Nanobody mutations against a halobacterial BsuPI domain protein

Target, an intracellular proteinase inhibitor BsuPI domain-containing protein from Halobacteria (possibly one domain of it): MLDATLTVEPGEAGLALRLTVENTGDGPVSLSFSDGQRAEFVVERPDGGEVWRWSEGRSFTMALGNEELRPGETREFEATWEGAESGEYVVRGWLVAREADAEAEMRVTV

Starting nanobody (VHH): QVQLVESGGGLAQAGGSLRLSCAASGRISSSTVFAWFRQPPGKEREFVAAGYFSFGLTYYADSVKGRFTISRDNAKNTVYLQMNSLKPEDTAVYYCAALERVLTSNEKYYDYWGQGTQVTVSS

Predicted complex (target, then binder):
């Protein structure tokens, strides 16, 4: 079982987002990736309109990836939302592995 | 180095209001994030609300959004939780907590905790 935590830290460049994924189960979790992307972040309006996506405009290797997360192990992924403006948003982050539901979200007022 | 003391708990009727206070002392800075958590009877402690007040960031659990408001009195180093439209499900021990530099709902990140104040909402 994977547990996902989203943290937000404000800074000069905007909002720094971090997704931390922990295996809270008692056995290893295998993670399969279809390319170089490991995580995704989006920012949406409360009504579901997407205002930002981390992967937009990025390139990833085409290589398949496999990783294992043993009990108690963590992985961290970071992104910065540079265009943050005042308003209410839902920030989402998730691991893009096929085998796991590791997603977190935060309804934040900026 | 931070001490937190909750007050303002008590008995309320469903549909009523209550305001909790968290008096903060010690090494408080503009980067200190404050949060409220609650532990309902027989259940695990859960996130309620957090504020990174120097940056105007707030975060609420879905179950309390629109009913509860977290705020801070900068002059008194006091954080409040205004609870409106109370439901029996809001019955819990409420805890104030503090963390530096980071907004999150994960209780494991919070370094400082108060002793808790009981809120009971009758139907």
């Amino acid at each position: 079982m994977l547990d996902a935590t989203l943290t937000v830290e404000p800074g000069e460049a905007g909002l720094a987002l971090r997704l931390t994924v922990e295996n809270t189960g008692d056995g290893p979790v295998s993670l399969s990736f279809s390319d170089g992307q490991r995580a995704e972040f989006v920012v949406e309006r409360p009504d579901g309109g997407e205002v930002w996506r981390w992967s937009e405009g990025r390139s990833f290797t085409m290589a398949l990836g496999n990783e294992e997360l043993r009990p108690g192990e963590t992985r961290e992924f970071e992104a910065t939302w540079e265009g943050a403006e005042s308003g209410e948003y839902v920030v989402r982050g998730w691991l893009v592995a096929r085998e796991a539901d590791a997603e977190a979200e935060m309804r934040v007022t900026v | 180095q931070v001490q937190l003391v909750e007050s303002g708990g008590g008995l309320a009727q469903a549909g009523g209001s209550l305001r909790l206070s968290c008096a903060a002392s010690g090494r408080i800075s503009s980067s200190t994030v404050f949060a409220w958590f609650r532990q309902p009877p027989g259940k695990e402690r859960e996130f309620v609300a957090a504020g990174y007040f120097s940056f105007g960031l707030t975060y609420y659990a879905d179950s309390v959004k629109g009913r509860f408001t977290i705020s801070r009195d900068n002059a008194k180093n006091t954080v409040y939780l205004q609870m409106n439209s109370l439901k029996p499900e809001d019955t819990a021990v409420y805890y104030c907590a503090a963390l530096e530099r980071v907004l999150t709902s994960n209780e494991k990140y919070y370094d400082y905790w108060g002793q808790g104040t009981q809120v009971t909402v009758s139907s």

The site lay mainly on two stretches of target strand, around Thr5 to Pro10 and Met106 to Val110. The nanobody's CDR3 ran along the first, while CDR2 covered target Pro10 and the second. Numbering is sequential along each chain and follows no antibody scheme. All structures and effects described here come from a predictive model, not from measurement, and real binding may differ.

Each mutant was made from, and compared with, the best nanobody so far, called the parent. Mutations came in pairs, so their separate effects could only be inferred.

Y52I/Y59W was predicted to be severely damaging. In the parent, binder Tyr52 rested on target Pro10, and binder Tyr59 lay against target Met106 while hydrogen bonding to the backbone of Glu105. The mutant could not be placed reliably. Removing the ring at 52 or enlarging the one at 59 may have spoiled the fit.

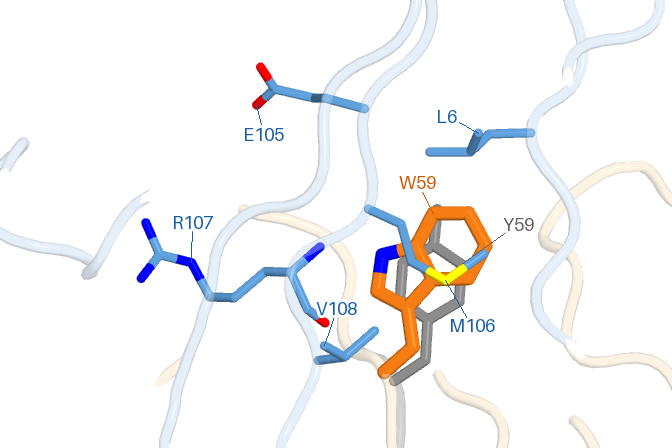
Y59W beside target Glu105, Met106 and Val108, with the old side chain in gray, the new one in orange and target residues in blue. Each close-up shows one of several predicted models, with close polar atoms joined by dashes; some don't hold up in repeat predictions, and the text doesn't count them.

Y52F/F55Y was predicted to be tolerated, with no real change, and the parent was kept. Both binder positions touched target Pro10 before and after. Aromatic faces stack well on proline, and it seemed to matter little which ring carried a hydroxyl.

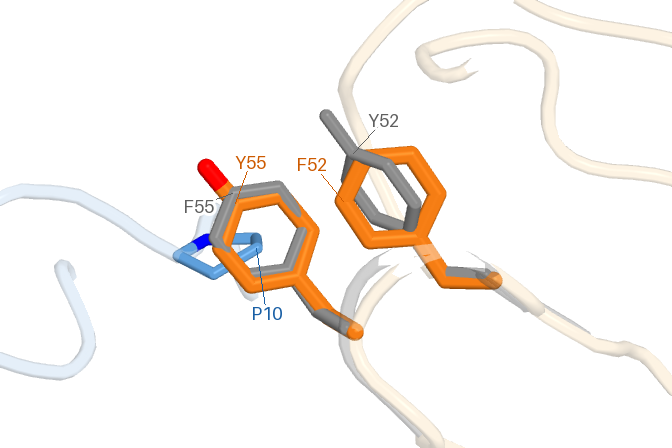
Y52F/F55Y around target Pro10.

For T58M/V102P, the prediction was strongly damaging. Binder Thr58 had made a backbone hydrogen bond with target Thr109, and binder Val102 had sat against target Thr7. No dependable complex emerged. Proline restricts the backbone and may have bent CDR3 away from the target strand.

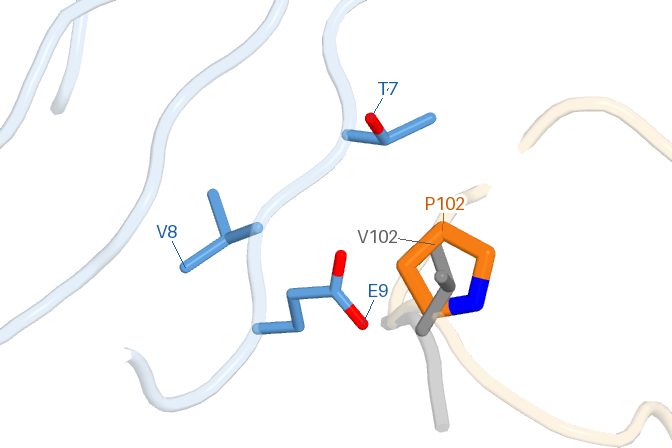
V102P next to target Thr7, Val8 and Glu9.

L57R/Y59F came out as highly damaging in the model, with its position on the target uncertain. Binder Leu57 had covered target Pro10, Val108 and Val110, a nonpolar patch that probably suits a charged arginine poorly. Phenylalanine at 59 also lacked the hydroxyl that tyrosine could offer to the backbone of target Glu105.

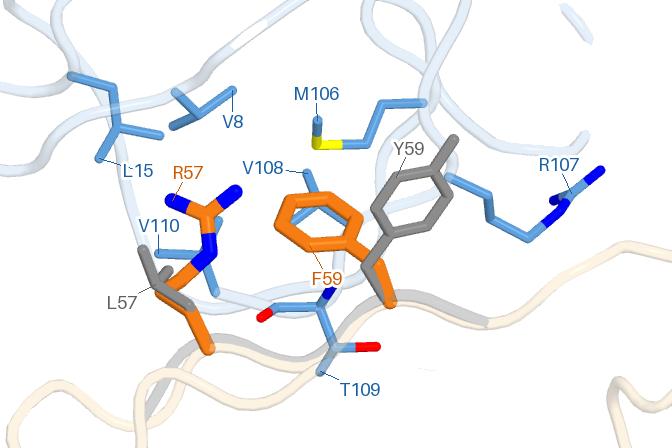
L57R/Y59F overlaid on the parent's pose, near target Met106, Val108 and Val110.

Y52K/T58Y was expected to be very damaging and gave no trustworthy arrangement. Lysine replaced the ring on target Pro10 with a flexible, charged chain, a plausible cause. Tyrosine at 58 could in principle keep the backbone bond to target Thr109, though its bulk may have contributed.

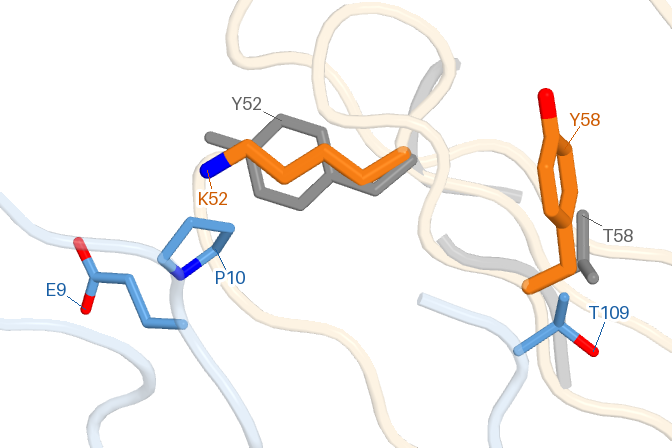
Y52K/T58Y with target Glu9, Pro10 and Thr109.

With T58R/V102I, the change was predicted to be tolerated but neutral, so the parent stayed. Binder Arg58 kept the backbone bond to target Thr109, an interaction that needs no particular side chain. Binder Ile102, branched and nonpolar like valine, still leaned on target Thr7.

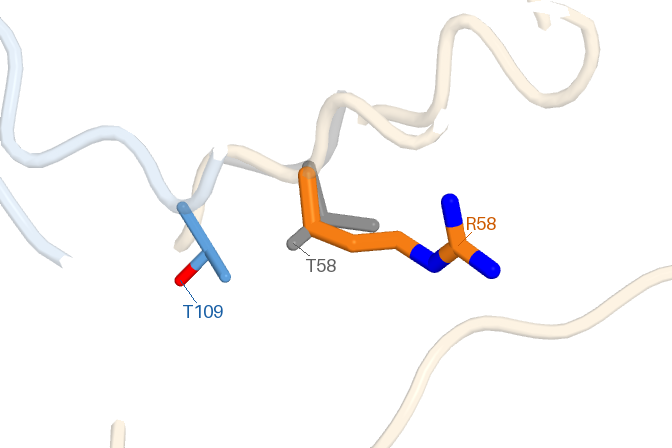
T58R beside target Thr109.

G56R/L103F was predicted to be severely damaging. Binder Arg56, like the glycine, only grazed target Thr109 and Val110. Binder Phe103 kept leucine's backbone bond to target Val8 and its contact with Met106, and added packing against Val8 and Val108. Elsewhere, binder Leu57 lost target Val108, binder Tyr59 lost its bond to target Glu105, and binder Asp62 no longer sat near that glutamate's like charge. The larger ring may have gained its contacts by displacing CDR2.

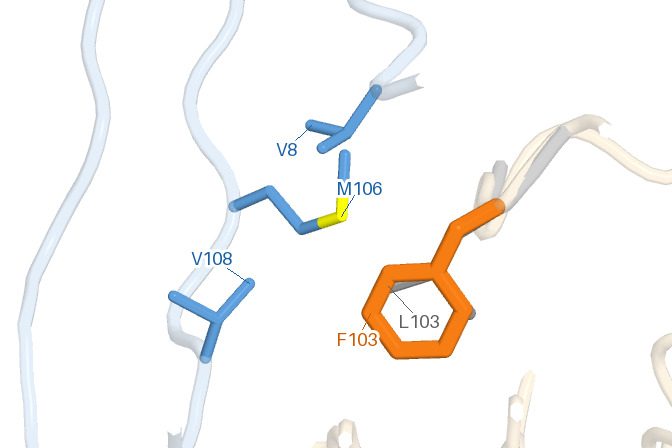
L103F among target Val8, Met106 and Val108.

L103T/Y109I was also modelled as strongly damaging, and its placement was unresolved. Binder Leu103 had reached target Met106, while binder Tyr109 had lain across target Thr5 and Thr7. Both replacements were smaller and probably covered less of the strands.

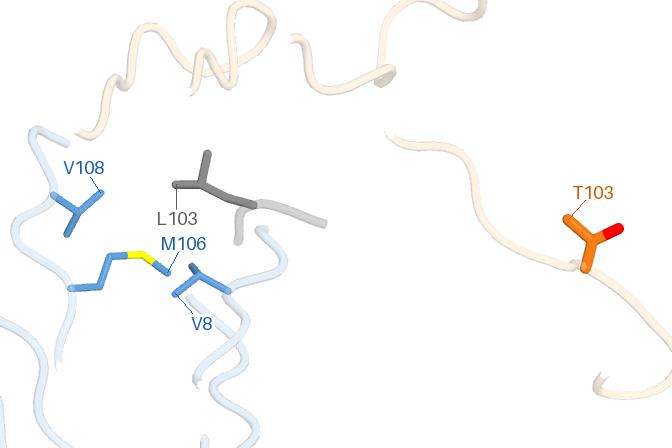
L103T superimposed on the parent's pose, with target Val8, Met106 and Val108.

For F55Q/L57Y, the expected effect was heavily damaging, with no credible binding geometry. Glutamine took an aromatic face away from target Pro10. Tyrosine may also have been too bulky or rigid for leucine's place among target Pro10, Val108 and Val110.

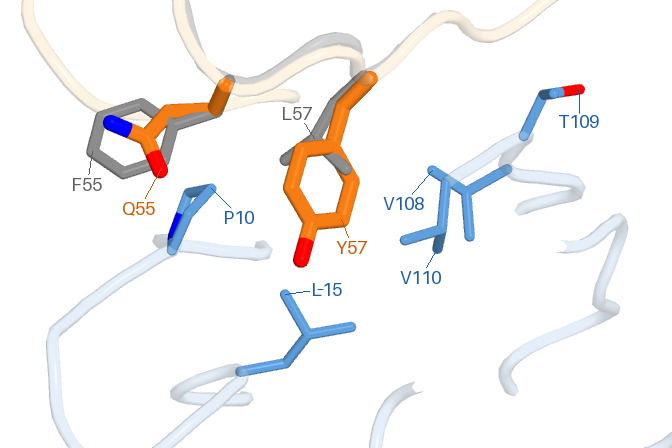
F55Q/L57Y near target Pro10, Leu15, Val108 and Val110.

F55W/R101K was predicted to be advantageous and became the parent. Binder Trp55 kept phenylalanine's contact with target Pro10 and extended to Gly11. Binder Arg101 had packed against target Glu9 and formed a salt bridge with it, whereas Lys101 only brushed that stretch of strand. The broader ring may explain the gain, and the salt bridge appeared dispensable in this pairing.

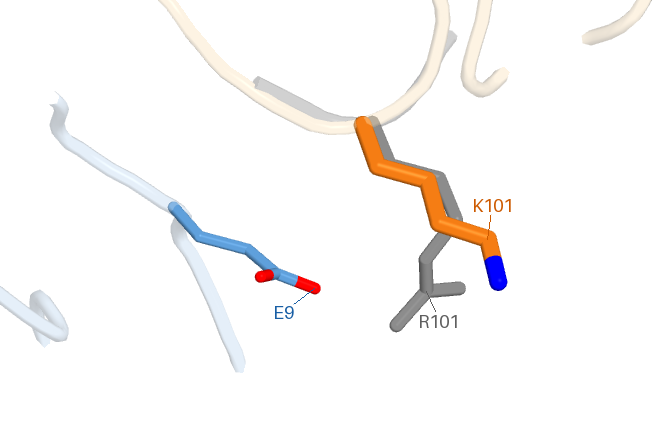
R101K beside target Glu9.

Y59D/K101G, made on this new parent, was predicted to be very damaging. Binder Asp59 still touched target Met106, but hydrogen bonded to the target backbone at Arg107 instead of Glu105. Binder Gly101 made only marginal contact, as lysine had. These contacts do not readily explain the loss. A charge beside nonpolar residues or a more flexible CDR3 could have been responsible.

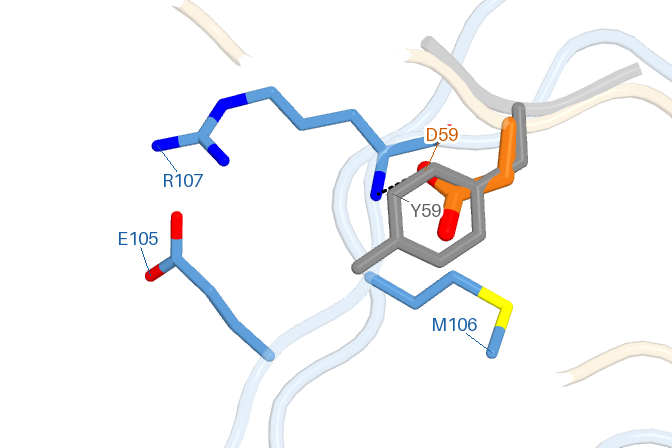
Y59D with target Glu105, Met106 and Arg107.

V102P/T104N was computed to be severely damaging and could not be positioned with confidence. Binder Val102 had contacted target Thr7 and Glu9, and binder Thr104 had touched target Thr7 while hydrogen bonding to the backbone of Leu6. Proline at 102 had now fared badly with two different partners, which cast suspicion on it without clearing the asparagine.

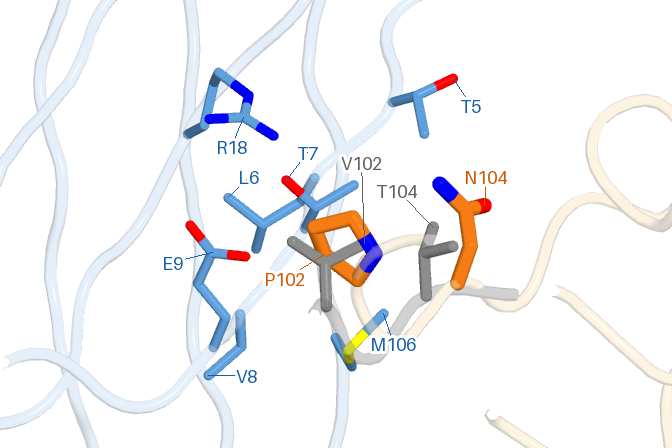
V102P/T104N along target Thr5 to Glu9.

For K108H/Y109G, the prediction was highly damaging, and no reliable complex was found. Binder Lys108 had formed a salt bridge with target Glu22, which a mostly neutral histidine would struggle to keep. Glycine at 109 left no side chain to cover target Thr5 and Thr7.

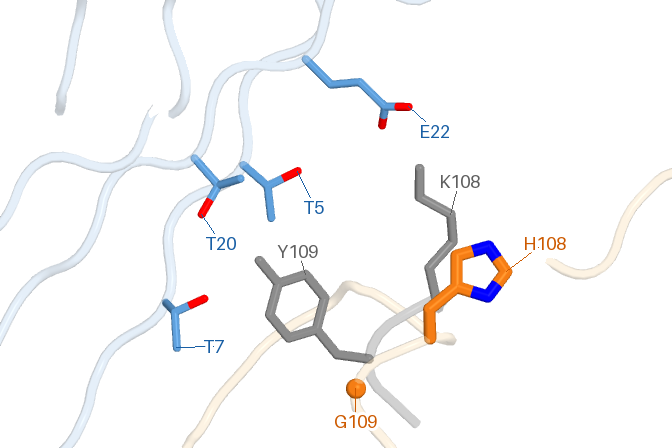
K108H/Y109G with target Thr5, Thr7, Thr20 and Glu22.

T58V/T104I was expected to be strongly damaging, leaving the binding mode in doubt. Both positions lost a hydroxyl. Binder Thr58 had bonded to target Thr109 through its backbone, so the likelier cost was at 104, where an isoleucine side chain could not hydrogen bond to the backbone of target Leu6.

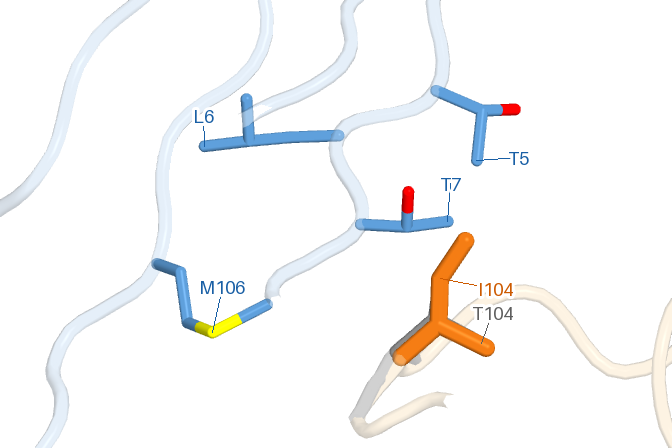
T104I laid onto the parent's pose, near target Thr5, Leu6, Thr7 and Met106.

L57I/Y59M was advantageous in the prediction, and both mutations were carried forward. Binder Ile57 kept target Pro10 but gave up leucine's contacts with Val108 and Val110. Binder Met59 lost tyrosine's bond to target Glu105, yet stayed on Met106 and picked up Val108. A flexible, nonpolar chain may fit this hydrophobic surface better than a rigid ring.

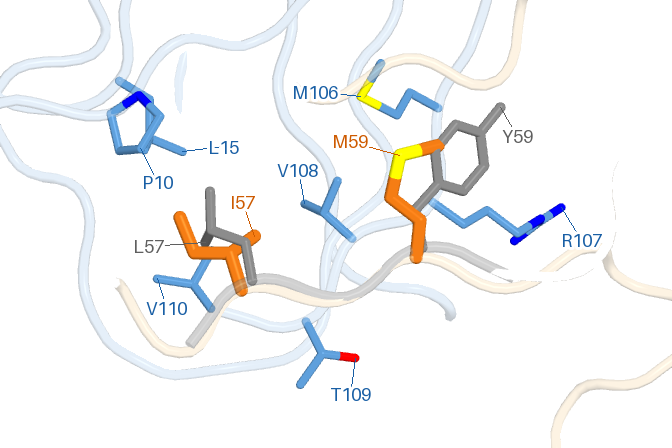
L57I/Y59M with target Pro10, Met106, Val108 and Val110.

I57M/L103I was predicted to be advantageous and was retained. Where binder Ile57 had packed only on target Pro10, Met57 also reached target Val8, Leu15 and Val110. Binder Leu103 had by now been left with just its backbone bond to target Val8. Ile103 kept that bond and packed against the same valine, which binder Val102 now touched too. The gain may reflect CDR2 and CDR3 closing together around one nonpolar patch.

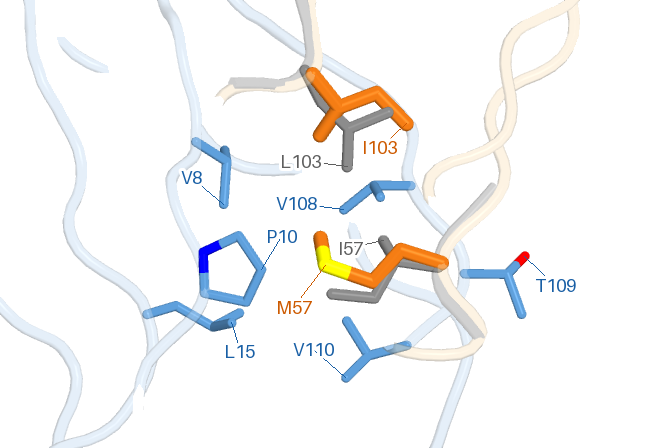
I57M/L103I around target Val8, Pro10, Leu15 and Val110.

This last mutant was the best overall and was predicted to be far better than the starting nanobody. It carried F55W/L57M/Y59M/R101K/L103I.

Final nanobody: QVQLVESGGGLAQAGGSLRLSCAASGRISSSTVFAWFRQPPGKEREFVAAGYFSWGMTMYADSVKGRFTISRDNAKNTVYLQMNSLKPEDTAVYYCAALEKVITSNEKYYDYWGQGTQVTVSS

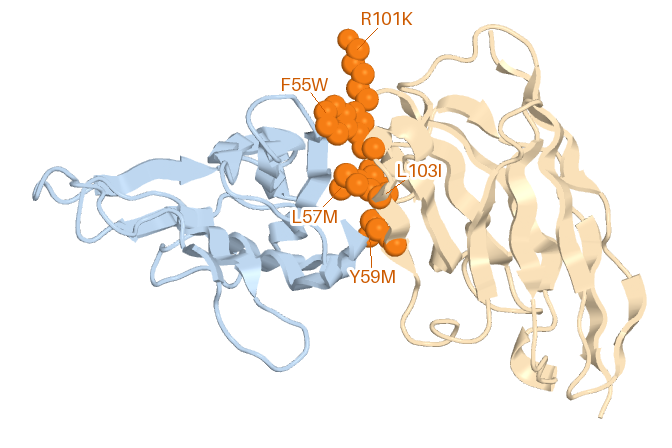
The whole final complex, with the target in pale blue, the binder in pale orange and side chains that differ from the start as orange spheres.

Overall, the predictions favored a binder that hydrogen bonded to both target strands and covered the nonpolar surface between them. Binder positions 58 and 103 made the backbone bonds, to target Thr109 and Val8 respectively. The preferred side chains were aromatic at 52 and 55 over target Pro10, with tryptophan at 55 in the best design, flexible and nonpolar at 57 and 59, as in methionine, and branched and aliphatic at 102 and 103.

Polar contacts bordered this core in the final model. Binder Thr104, Asn106 and Tyr109 hydrogen bonded to target Leu6, Thr5 and Thr20 respectively, and binder framework residues Asp62 and Lys65 formed salt bridges with target Arg107 and Glu88. Binder positions 62, 65 and 106 were never varied.

With the caution that every mutation had a partner, the predictions favored keeping the binder's rings at 52, 55 and 109 and its threonine at 104. They argued against charge at 57 or 59, a bulky ring at 57 or 103, threonine at 103 and proline at 102.